Designing an antibody against a Paenibacillus DUF3006 protein

Our target is a DUF3006 domain-containing protein from Paenibacillus, possibly just one domain of it. The site we are looking at is mostly loops, bordered by strands and a little helix.

Here is the target: MKDMSQGETQCQIKRSGKIIELDHLTATISINGKAIKVPASKIAAEVENGDLVCWAGSMWTIESNTQSEEQ

And here is the starting antibody Fv: VH: EVQLVESGGGLVKPGGSLRLSCAASGFTFSEDYMHWVRQAPGKGLEWVSSIYPDGGPTYYADSVKGRFTISRDNSGNSLFLQMNSLRVEDTAVYYCARIDRGGSSSTFRRGFDNWGQGTLVTVSS VL: QSVLTQTPSASGTPGQRVTISCSGSRSNIGRSRVYWFQQFPGAAPQLLIYRNNNRASGVPARFSGSKSDTSASLAISGLRSEDEAHYYCAAFDSSSNGYVFGGGTKVTVL

Backbone model:
């Protein structure tokens, strides 16, 4: 593939998880049942609690078309 | 109850500098993303810059990179935009706006739910 | 130049339905949530729709939002004279780590 898809973001699929806590300082991401903590500065600004995210080289970003379980 | 008040606009010649301020009240300023958005007379909205709650990272539209610097003073509940090397095309009303980060609550954040009234910057010979 | 593409105008008579389109890309609407704003002359924008289809506080039910793929739509059913305003879409853009706006749609009530 000569260019990235129109989204320009390339998720590392094996580094995917769910945001289970997120505030202005830290995020907690559940990856395969294990929780890790990362700085909130590594979380893309659009990400909300409950989102599915993936590591995109420098930040955790929303997996395409992901929405949280809340209504 | 949430209030954002911009100031520091005015008339300046091309190549000049201006510093905008935004005073915030009615919310925990240090927990929210802050943004500058501008609107040229008779034109649409254009995102200018954003800053994370702790003062970094910062991001800029390509049209202002290297000329504008966003900053914040969380203890003084203030957001700033230092504008250098101003051009005629920077003429606009400048708004500050916030996106709440959302705490540990399960409540979805609304984003862009509060805007200031704007401050006019005119760049003209 | 706006990153998101909106038609520049739309019109209807009172009671009609008006639909406004907003076209983006995979880096913005395709991955992130859409906002809609209403702006009256001389005023700051006001949040109308967030999270694709949620109405902000105080927004009447005749306003509705939707999103499909890389496009979004705002519909105003039962058009009223007070709906005459400019409407803007916006979304986070992952390529710039910032927000992008549509060029705006002027809605005229005839």
């Amino acid at each position: 593939m000569k260019d990235m898809s129109q989204g320009e973001t390339q998720c590392q699929i094996k580094r995917s998880g769910k945001i289970i806590e997120l505030d202005h300082l830290t995020a907690t991401i559940s990856i395969n049942g294990k929780a890790i903590k990362v700085p909130a500065s590594k979380i893309a600004a659009e990400v909300e609690n409950g989102d599915l995210v993936c590591w995109a080289g420098s930040m955790w970003t929303i997996e395409s078309n992901t929405q949280s379980e809340e209504q | 109850e949430v209030q954002l008040v911009e100031s520091g606009g005015g008339l300046v010649k091309p190549g000049g500098s201006l510093r905008l301020s935004c005073a915030a009240s009615g919310f925990t300023f240090s927990e929210d993303y802050m943004h500058w958005v501008r609107q040229a007379p008779g034109k649409g909205l254009e995102w200018v810059s954003s800053i994370y709650p702790d003062g970094g990272p910062t991001y800029y539209a390509d049209s202002v990179k290297g000329r504008f610097t966003i900053s914040r003073d969380n203890s003084g509940n203030s957001l700033f935009l230092q504008m250098n090397s101003l051009r005629v095309e920077d003429t606009a009303v400048y708004y500050c706006a916030r996106i709440d980060r959302g705490g540990s609550s399960s409540t979805f954040r609304r984003g862009f739910d509060n805007w200031g009234q704007g401050t006019l910057v005119t760049v003209s010979s | 130049q706006s990153v998101l593409t909106q038609t520049p105008s739309a019109s209807g008579t009172p009671g009609q339905r008006v639909t406004i389109s907003c076209s983006g890309s995979r880096s913005n609407i395709g991955r992130s949530r859409v906002y809609w704003f209403q702006q009256f002359p001389g005023a700051a924008p006001q949040l109308l729709i967030y999270r694709n289809n949620n109405r902000a506080s105080g927004v009447p039910a005749r306003f509705s939002g939707s999103k499909s793929d890389t496009s979004a739509s705002l519909a105003i059913s039962g058009l009223r004279s007070e709906d005459e305003a400019h409407y803007y879409c916006a979304a986070f853009d992952s390529s710039s780590n910032g927000y992008v706006f549509g060029g705006g749609t002027k809605v005229t009530v005839l």

The site takes in target Leu22 to His24, much of the stretch from Ala40 to Asp51, and residues around Met59. Numbering is sequential along each chain. Antibody residues are labelled heavy or light, and all others belong to the target. Every structure and binding outcome here is a prediction, with nothing measured in an assay. We compare each variant with the best design so far.

1. We begin with phenylalanine in place of heavy Tyr33, which rests against Ala45; serine in place of heavy Gly103, which grazes Leu22; and lysine in place of light Arg31, which contacts Thr9 and hydrogen-bonds to the Ile62 backbone. Computed binding goes up, and we keep all three. The phenylalanine still meets Ala45, the serine brushes Leu22 and Asn49, and the lysine lies against Ile62. Elsewhere, heavy Arg101 gains a hydrogen bond to the Ile43 backbone, while light Arg33 loses its salt bridge to Glu46. We cannot credit any single substitution.

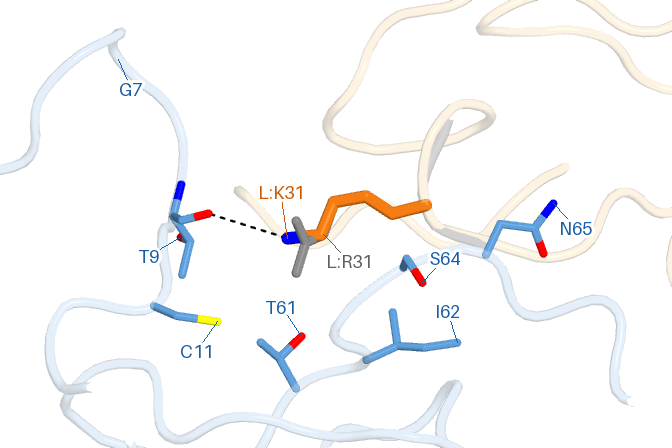
Lysine (orange) in place of light Arg31 (gray), with target residues including Thr9 and Ile62 in blue. The close-ups each come from a single predicted structure, whose polar contacts are dashed; the text follows the consensus of the predictions, so the two can differ.

2. Next come aspartate in place of heavy Ser30, tyrosine in place of light Arg26, and aspartate in place of light Asn52. The serine skims His24, the arginine skims Glu8, and the asparagine has no steady partner. The variant comes out far behind in the prediction. The tyrosine brushes Ser64, the antibody shifts, and heavy Arg101 loses Asp23, His24 and Ala40. Perhaps a more negative antibody suits this acidic site poorly.

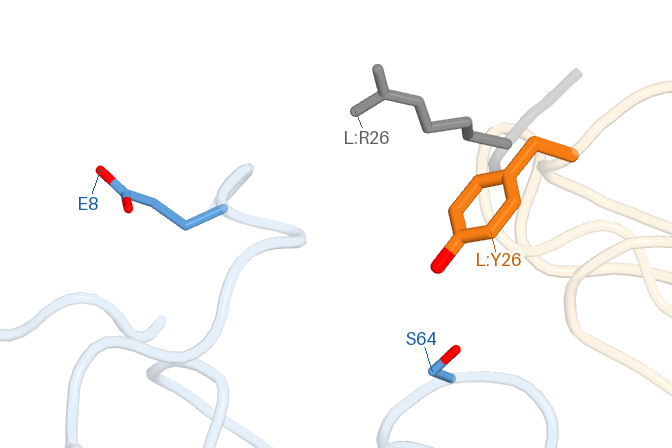
Tyrosine in place of light Arg26, with target Glu8 and Ser64.

3. Now consider glutamate in place of heavy Pro57, which sits against Ser41, and tryptophan in place of heavy Arg109, which bonds to the backbone of Ala45 and Glu46 and forms a salt bridge with Glu48. The pair is predicted to be strongly deleterious. The new side chains only graze Ser41 and Glu48, respectively, and heavy Arg101 again loses Asp23, His24 and Ala40. Either the charge change or the bulky ring could be responsible.

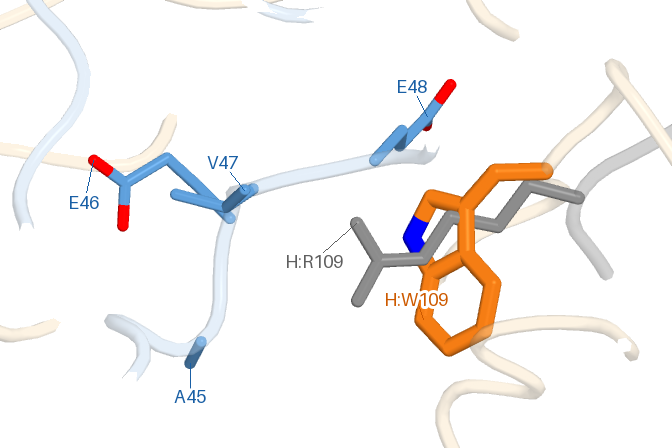
Tryptophan in place of heavy Arg109, with target Ala45 through Glu48.

4. This variant has leucine in place of heavy Glu31, which contacts His24; glutamate in place of heavy Phe33, which contacts Ala45; and valine in place of light Arg33, which bonds to the Glu46 backbone and pairs with Glu48 and Asp51. Computed binding goes down sharply. The antibody cannot be placed reliably, so we can only infer that losing salt bridges while adding an acid nearby is costly.

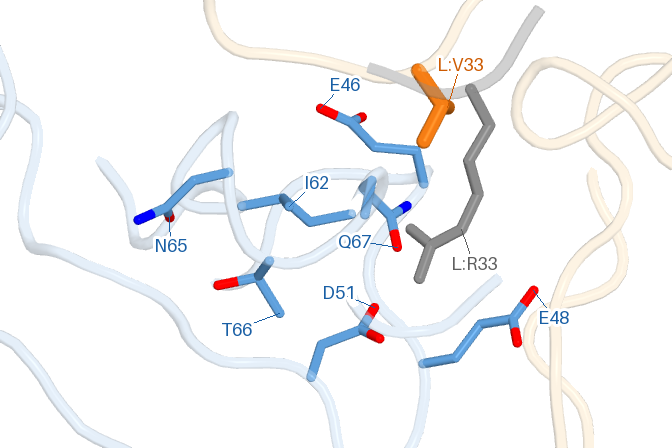
Valine in place of light Arg33, with target Glu46, Glu48 and Asp51.

5. Here we have serine in place of heavy Pro53, tyrosine in place of heavy Ser103, and leucine in place of heavy Ser104. Beforehand, the proline leans on His24, heavy Ser103 brushes Leu22 and Asn49, and heavy Ser104 shares a backbone-to-backbone hydrogen bond with Leu22. The combination is expected to reduce affinity greatly. The tyrosine settles against Asp23 and His24, but the pose moves, the Leu22 bond disappears, and heavy Ser53 scarcely reaches His24. Heavy Arg101 loses Asp23, His24 and Ala40, so the tyrosine may be displacing it.

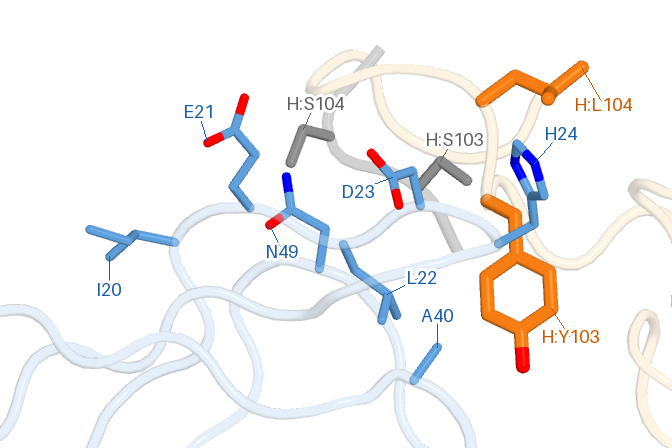
Tyrosine and leucine in place of heavy Ser103 and Ser104, with target Leu22, Asp23 and His24.

6. Take tryptophan in place of heavy Tyr59, which skims Met59; methionine in place of heavy Ser104, the backbone partner of Leu22; and histidine in place of light Arg26, which skims Glu8. This is predicted to be harmful. In a shifted pose, the tryptophan reaches Ala45, the histidine finds no steady partner, and the methionine makes only glancing contacts. The Leu22 bond is missing again, which may contribute.

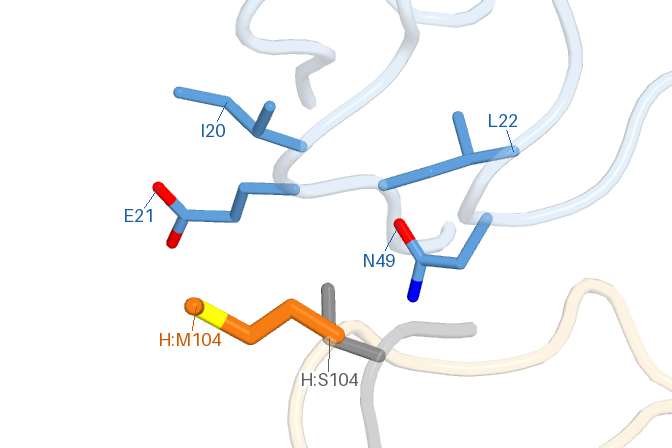
Methionine in place of heavy Ser104, with target Glu21, Leu22 and Asn49.

7. What about arginine in place of heavy Phe33, beside Ala45, with tyrosine in place of heavy Arg101? The latter lies along Leu22 to His24 and Ile43, hydrogen-bonding to the backbone of Ala40, Ile43, Ala44 and Val47. The prediction puts this variant far behind, with no dependable pose. Tyrosine probably cannot reproduce that network, though either substitution could do damage.

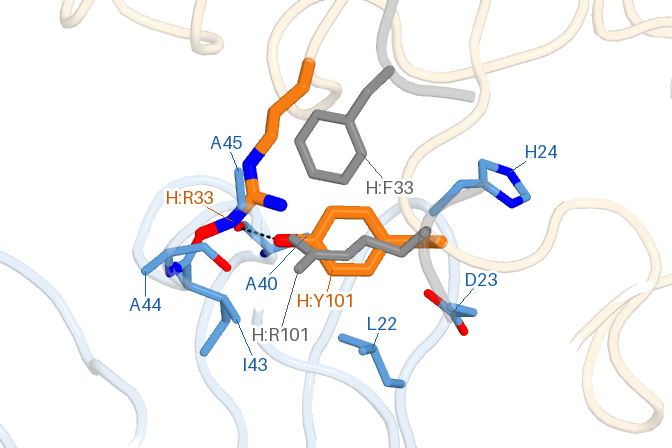
Tyrosine in place of heavy Arg101 and arginine in place of heavy Phe33, with target Leu22 to His24 and Ile43 to Ala45.

8. Now we put glutamine in place of light Arg33, the partner of Glu46, Glu48 and Asp51. It is predicted to be severely deleterious, and the pose becomes uncertain. Glutamine can donate hydrogen bonds but is shorter and uncharged, which suggests that this acidic patch needs arginine's charge and reach.

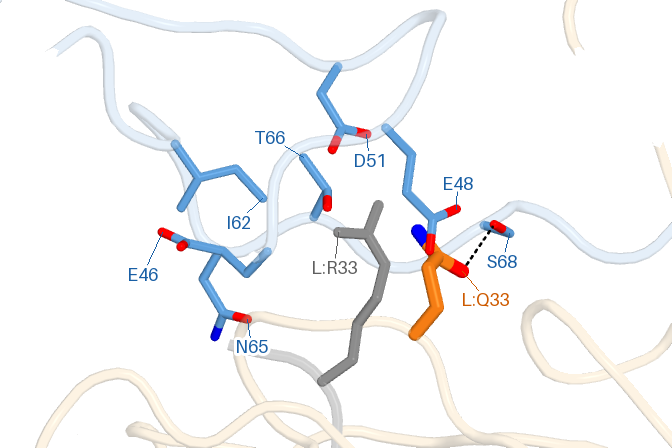
Glutamine in place of light Arg33, with target Glu46, Glu48 and Asp51.

9. We turn to threonine in place of heavy Ile99, a CDR-H3 residue with no lasting target contact. This is expected to enhance affinity, and we carry it forward. The pose shifts, yet threonine has no steady partner either, so the contacts do not explain the gain.

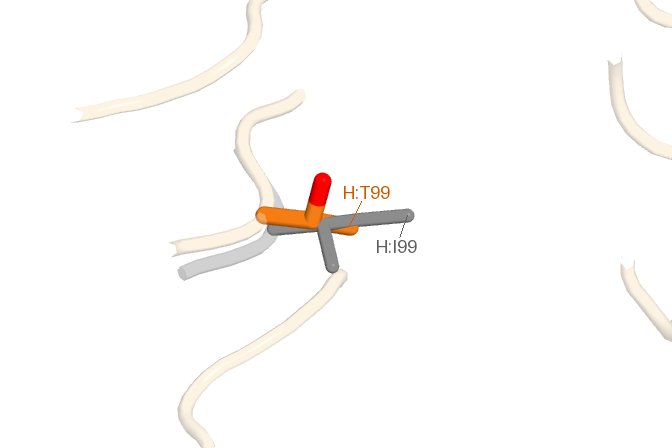
Threonine in place of heavy Ile99, with no target residue near enough to draw.

10. Next is leucine in place of heavy Tyr59, at the edge of Met59. It is predicted to be neutral, so the tyrosine stays. The leucine grazes Ala45 as the antibody moves. Heavy Phe108 gains Glu70 and Gln71, and heavy Arg109 bonds to Val47, while light Phe92 loses Ala45. These changes may cancel out.

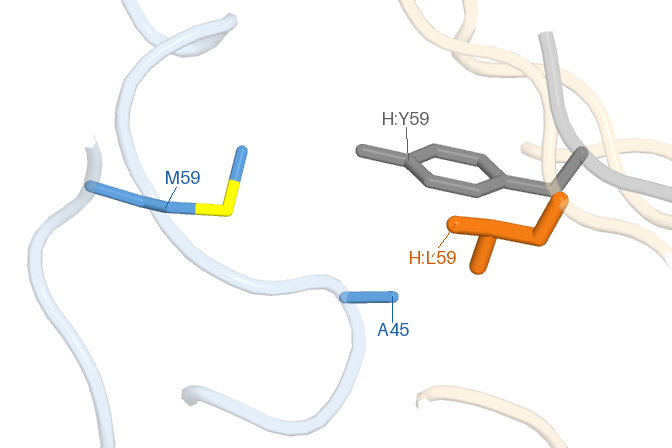
Leucine in place of heavy Tyr59, with target Ala45 and Met59.

11. Consider asparagine in place of heavy Asp32, which has no steady contact with the target. Computed binding stays about level, and the substitution is set aside. Asparagine does not engage the target either, so this charge seems to matter little by itself.

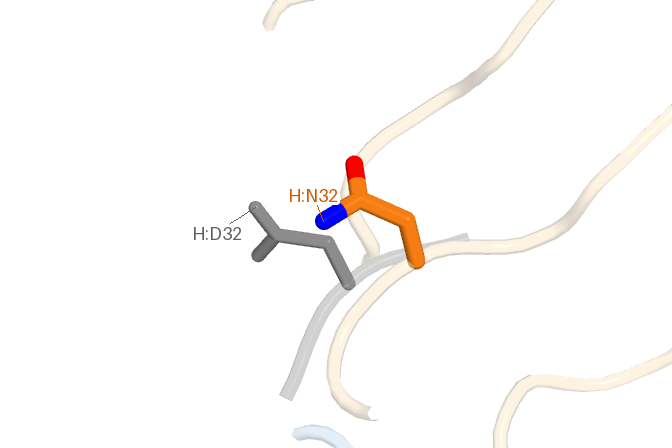
Asparagine in place of heavy Asp32, with no target residue in range.

12. This variant has tyrosine in place of light Lys31, now against Ser64, and aspartate in place of light Arg33, still paired with Glu48 and Asp51. It is predicted to be very harmful. No reliable pose emerges. An acid facing the target's acids is the likely problem, although the tyrosine may contribute.

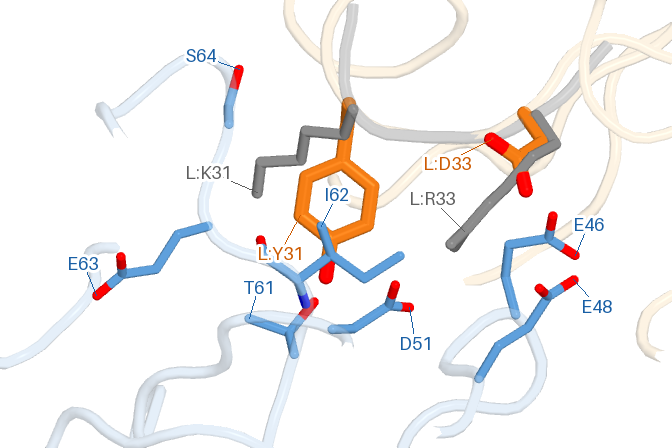
Aspartate in place of light Arg33 and tyrosine in place of light Lys31, laid onto the earlier design's pose, with target Glu48, Asp51 and Ser64.

13. Now take leucine in place of heavy Arg101, which spans Leu22 to His24 and bonds to the backbone of Ala40, Ile43 and Ala44. Computed binding goes down steeply. Leucine still touches Asp23 and His24 in an altered pose, but its side chain cannot form hydrogen bonds. Packing alone is apparently not enough here.

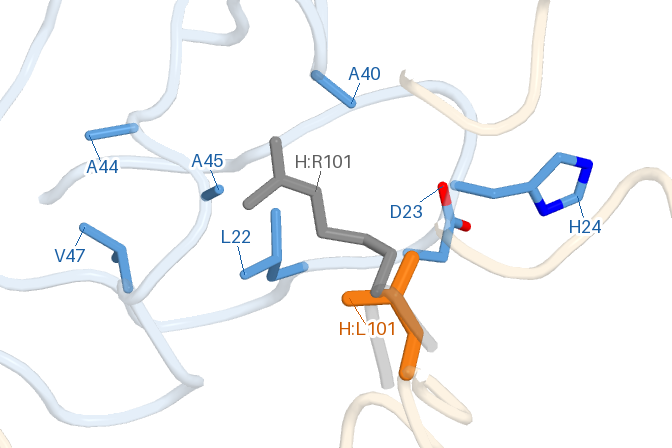
Leucine in place of heavy Arg101, with target Asp23, His24, Ala40 and Ala44.

14. Asparagine in place of heavy Asp32 returns, together with proline in place of heavy Asp100. Neither aspartate has a steady target contact. The pair comes out ahead in the prediction and becomes the best design so far. Neither new residue engages the target, but heavy Arg101 trades its backbone bond at Ala40 for one at Val47. Since asparagine alone is neutral, proline probably makes the difference, alone or with it, perhaps by stiffening the loop beside heavy Arg101.

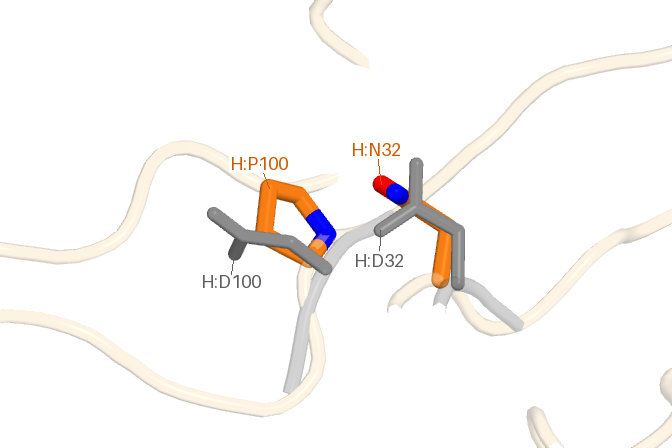
Asparagine and proline in place of heavy Asp32 and Asp100, with no target residue near enough to show.

15. Here is proline in place of heavy Arg109, which holds Ala45, Glu46 and Glu48, with glutamate in place of heavy Asp113, which has no steady target partner. The pair is predicted to be harmless, but is not kept. Proline gives up the hydrogen bonds and salt bridge yet rests against Glu48, as heavy Phe108 now does. That packing may compensate.

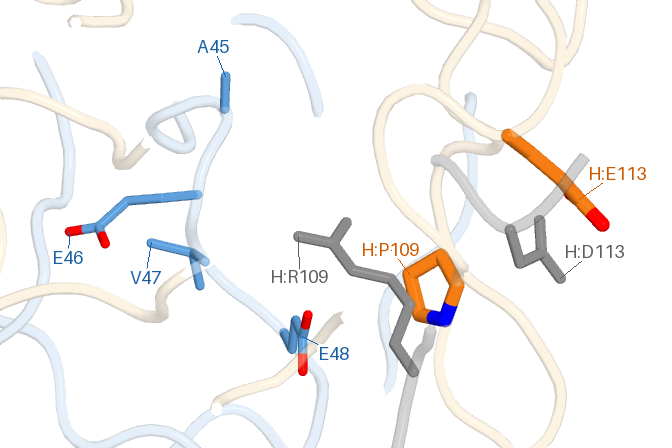
Proline and glutamate in place of heavy Arg109 and Asp113, with target Ala45 through Glu48.

16. Next come valine in place of heavy Phe33, asparagine in place of heavy Arg109, and histidine in place of light Phe92. All the old residues touch Ala45, the latter two also touch Glu46, and the arginine pairs with Glu48. The variant is expected to reduce affinity substantially. Valine keeps Ala45 and histidine keeps Glu46, but asparagine lets go of the target. The antibody shifts, and light Arg33 loses its bond to Glu46. Smaller side chains together may leave this target loop poorly supported.

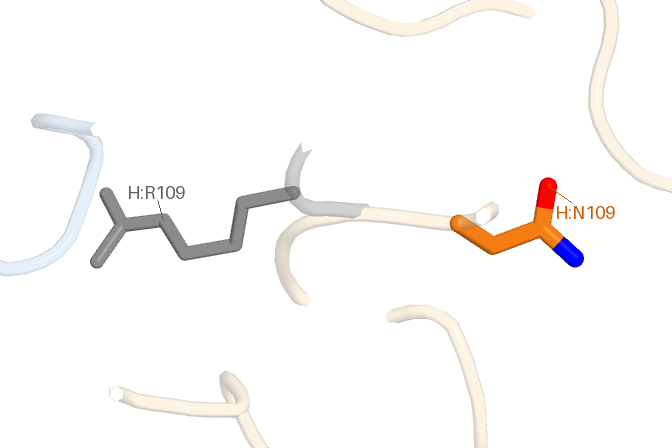
Asparagine in place of heavy Arg109, with the old antibody laid onto the new pose and no target residue in range.

17. We now have phenylalanine in place of heavy Tyr59, which grazes Met59; asparagine in place of heavy Ser103, which grazes Asn49; and leucine in place of heavy Arg109, the partner of Ala45, Glu46 and Glu48. Computed binding hardly changes, and none is retained. Phenylalanine settles against Met59, asparagine has no steady contact, and leucine lies along Glu46 and Glu48, bonding to the latter through its own backbone. Again, packing may stand in for the salt bridge.

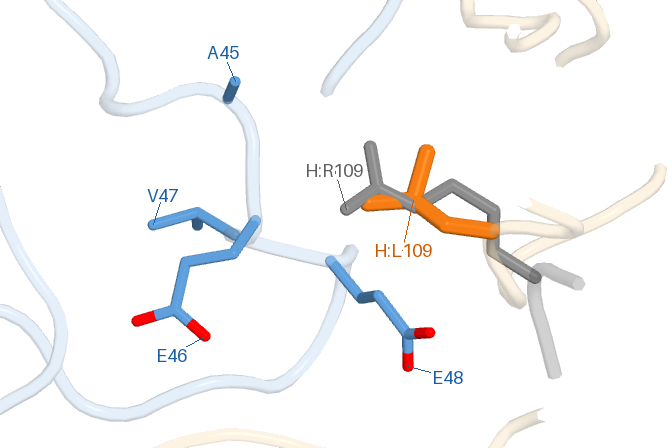
Leucine in place of heavy Arg109, with target Ala45 through Glu48.

18. Consider tyrosine in place of light Arg51, which forms a salt bridge with Glu48. This is predicted to be deleterious. The ring rests against Glu48, but the salt bridge is gone, and light Arg33 loses its own bridge to that residue. Here packing seems a poor exchange for charge.

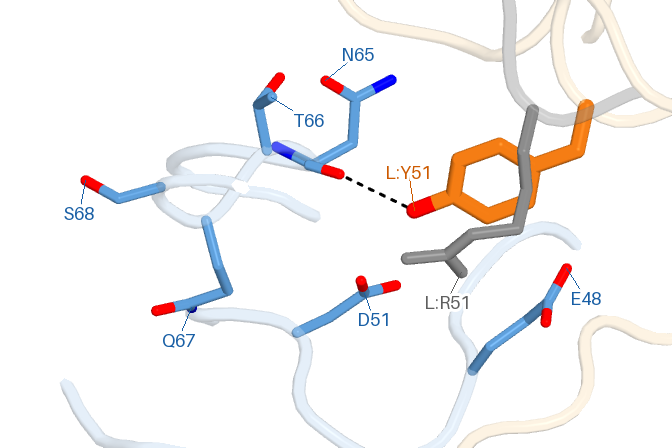
Tyrosine in place of light Arg51, with target Glu48 and Asp51.

The best design overall is variant 14, which comes out far ahead of the start in the prediction and has a confidently modelled interface. It carries heavy Asn32, Phe33, Thr99, Pro100 and Ser103, along with light Lys31.

Here is its sequence: VH: EVQLVESGGGLVKPGGSLRLSCAASGFTFSENFMHWVRQAPGKGLEWVSSIYPDGGPTYYADSVKGRFTISRDNSGNSLFLQMNSLRVEDTAVYYCARTPRGSSSSTFRRGFDNWGQGTLVTVSS VL: QSVLTQTPSASGTPGQRVTISCSGSRSNIGKSRVYWFQQFPGAAPQLLIYRNNNRASGVPARFSGSKSDTSASLAISGLRSEDEAHYYCAAFDSSSNGYVFGGGTKVTVL

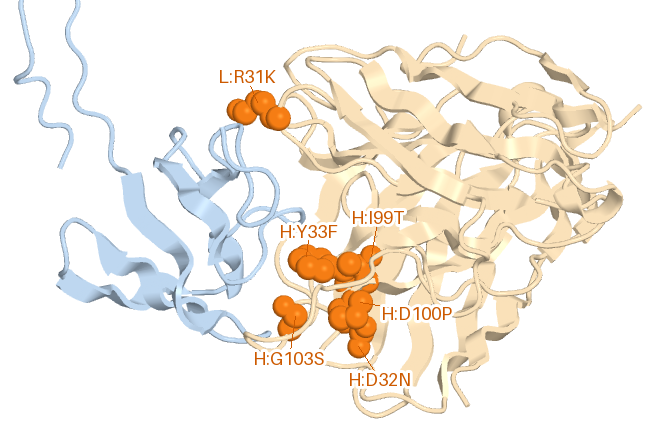
The whole final complex, with the target pale blue, the antibody pale orange, and side chains that differ from the start as orange spheres.

So what does this target want? The predictions favor arginine at heavy 101, where it lies along target Leu22 to His24 and donates hydrogen bonds to the backbone of Ile43, Ala44 and Val47. They also favor arginines at light 33 and light 51, facing the acidic patch of Glu48 and Asp51. Around these, the modelled interface uses aromatic rings at heavy 33, heavy 52 and light 92 along target Ser41 to Glu46, with heavy Glu31 and Pro53 against target His24 and heavy Pro57 against target Ser41, though none of these is tested alone.

Heavy 59 tolerates leucine or phenylalanine, and heavy 109 accepts proline or leucine in variants that keep its packing against Glu48. Away from direct contact, the predictions favor threonine at heavy 99 and probably proline at heavy 100. They argue against replacing heavy Arg101, light Arg33 or light Arg51. Less certainly, because those substitutions come in groups, they also discourage extra acids facing the site and bulky side chains at heavy 103 and 104.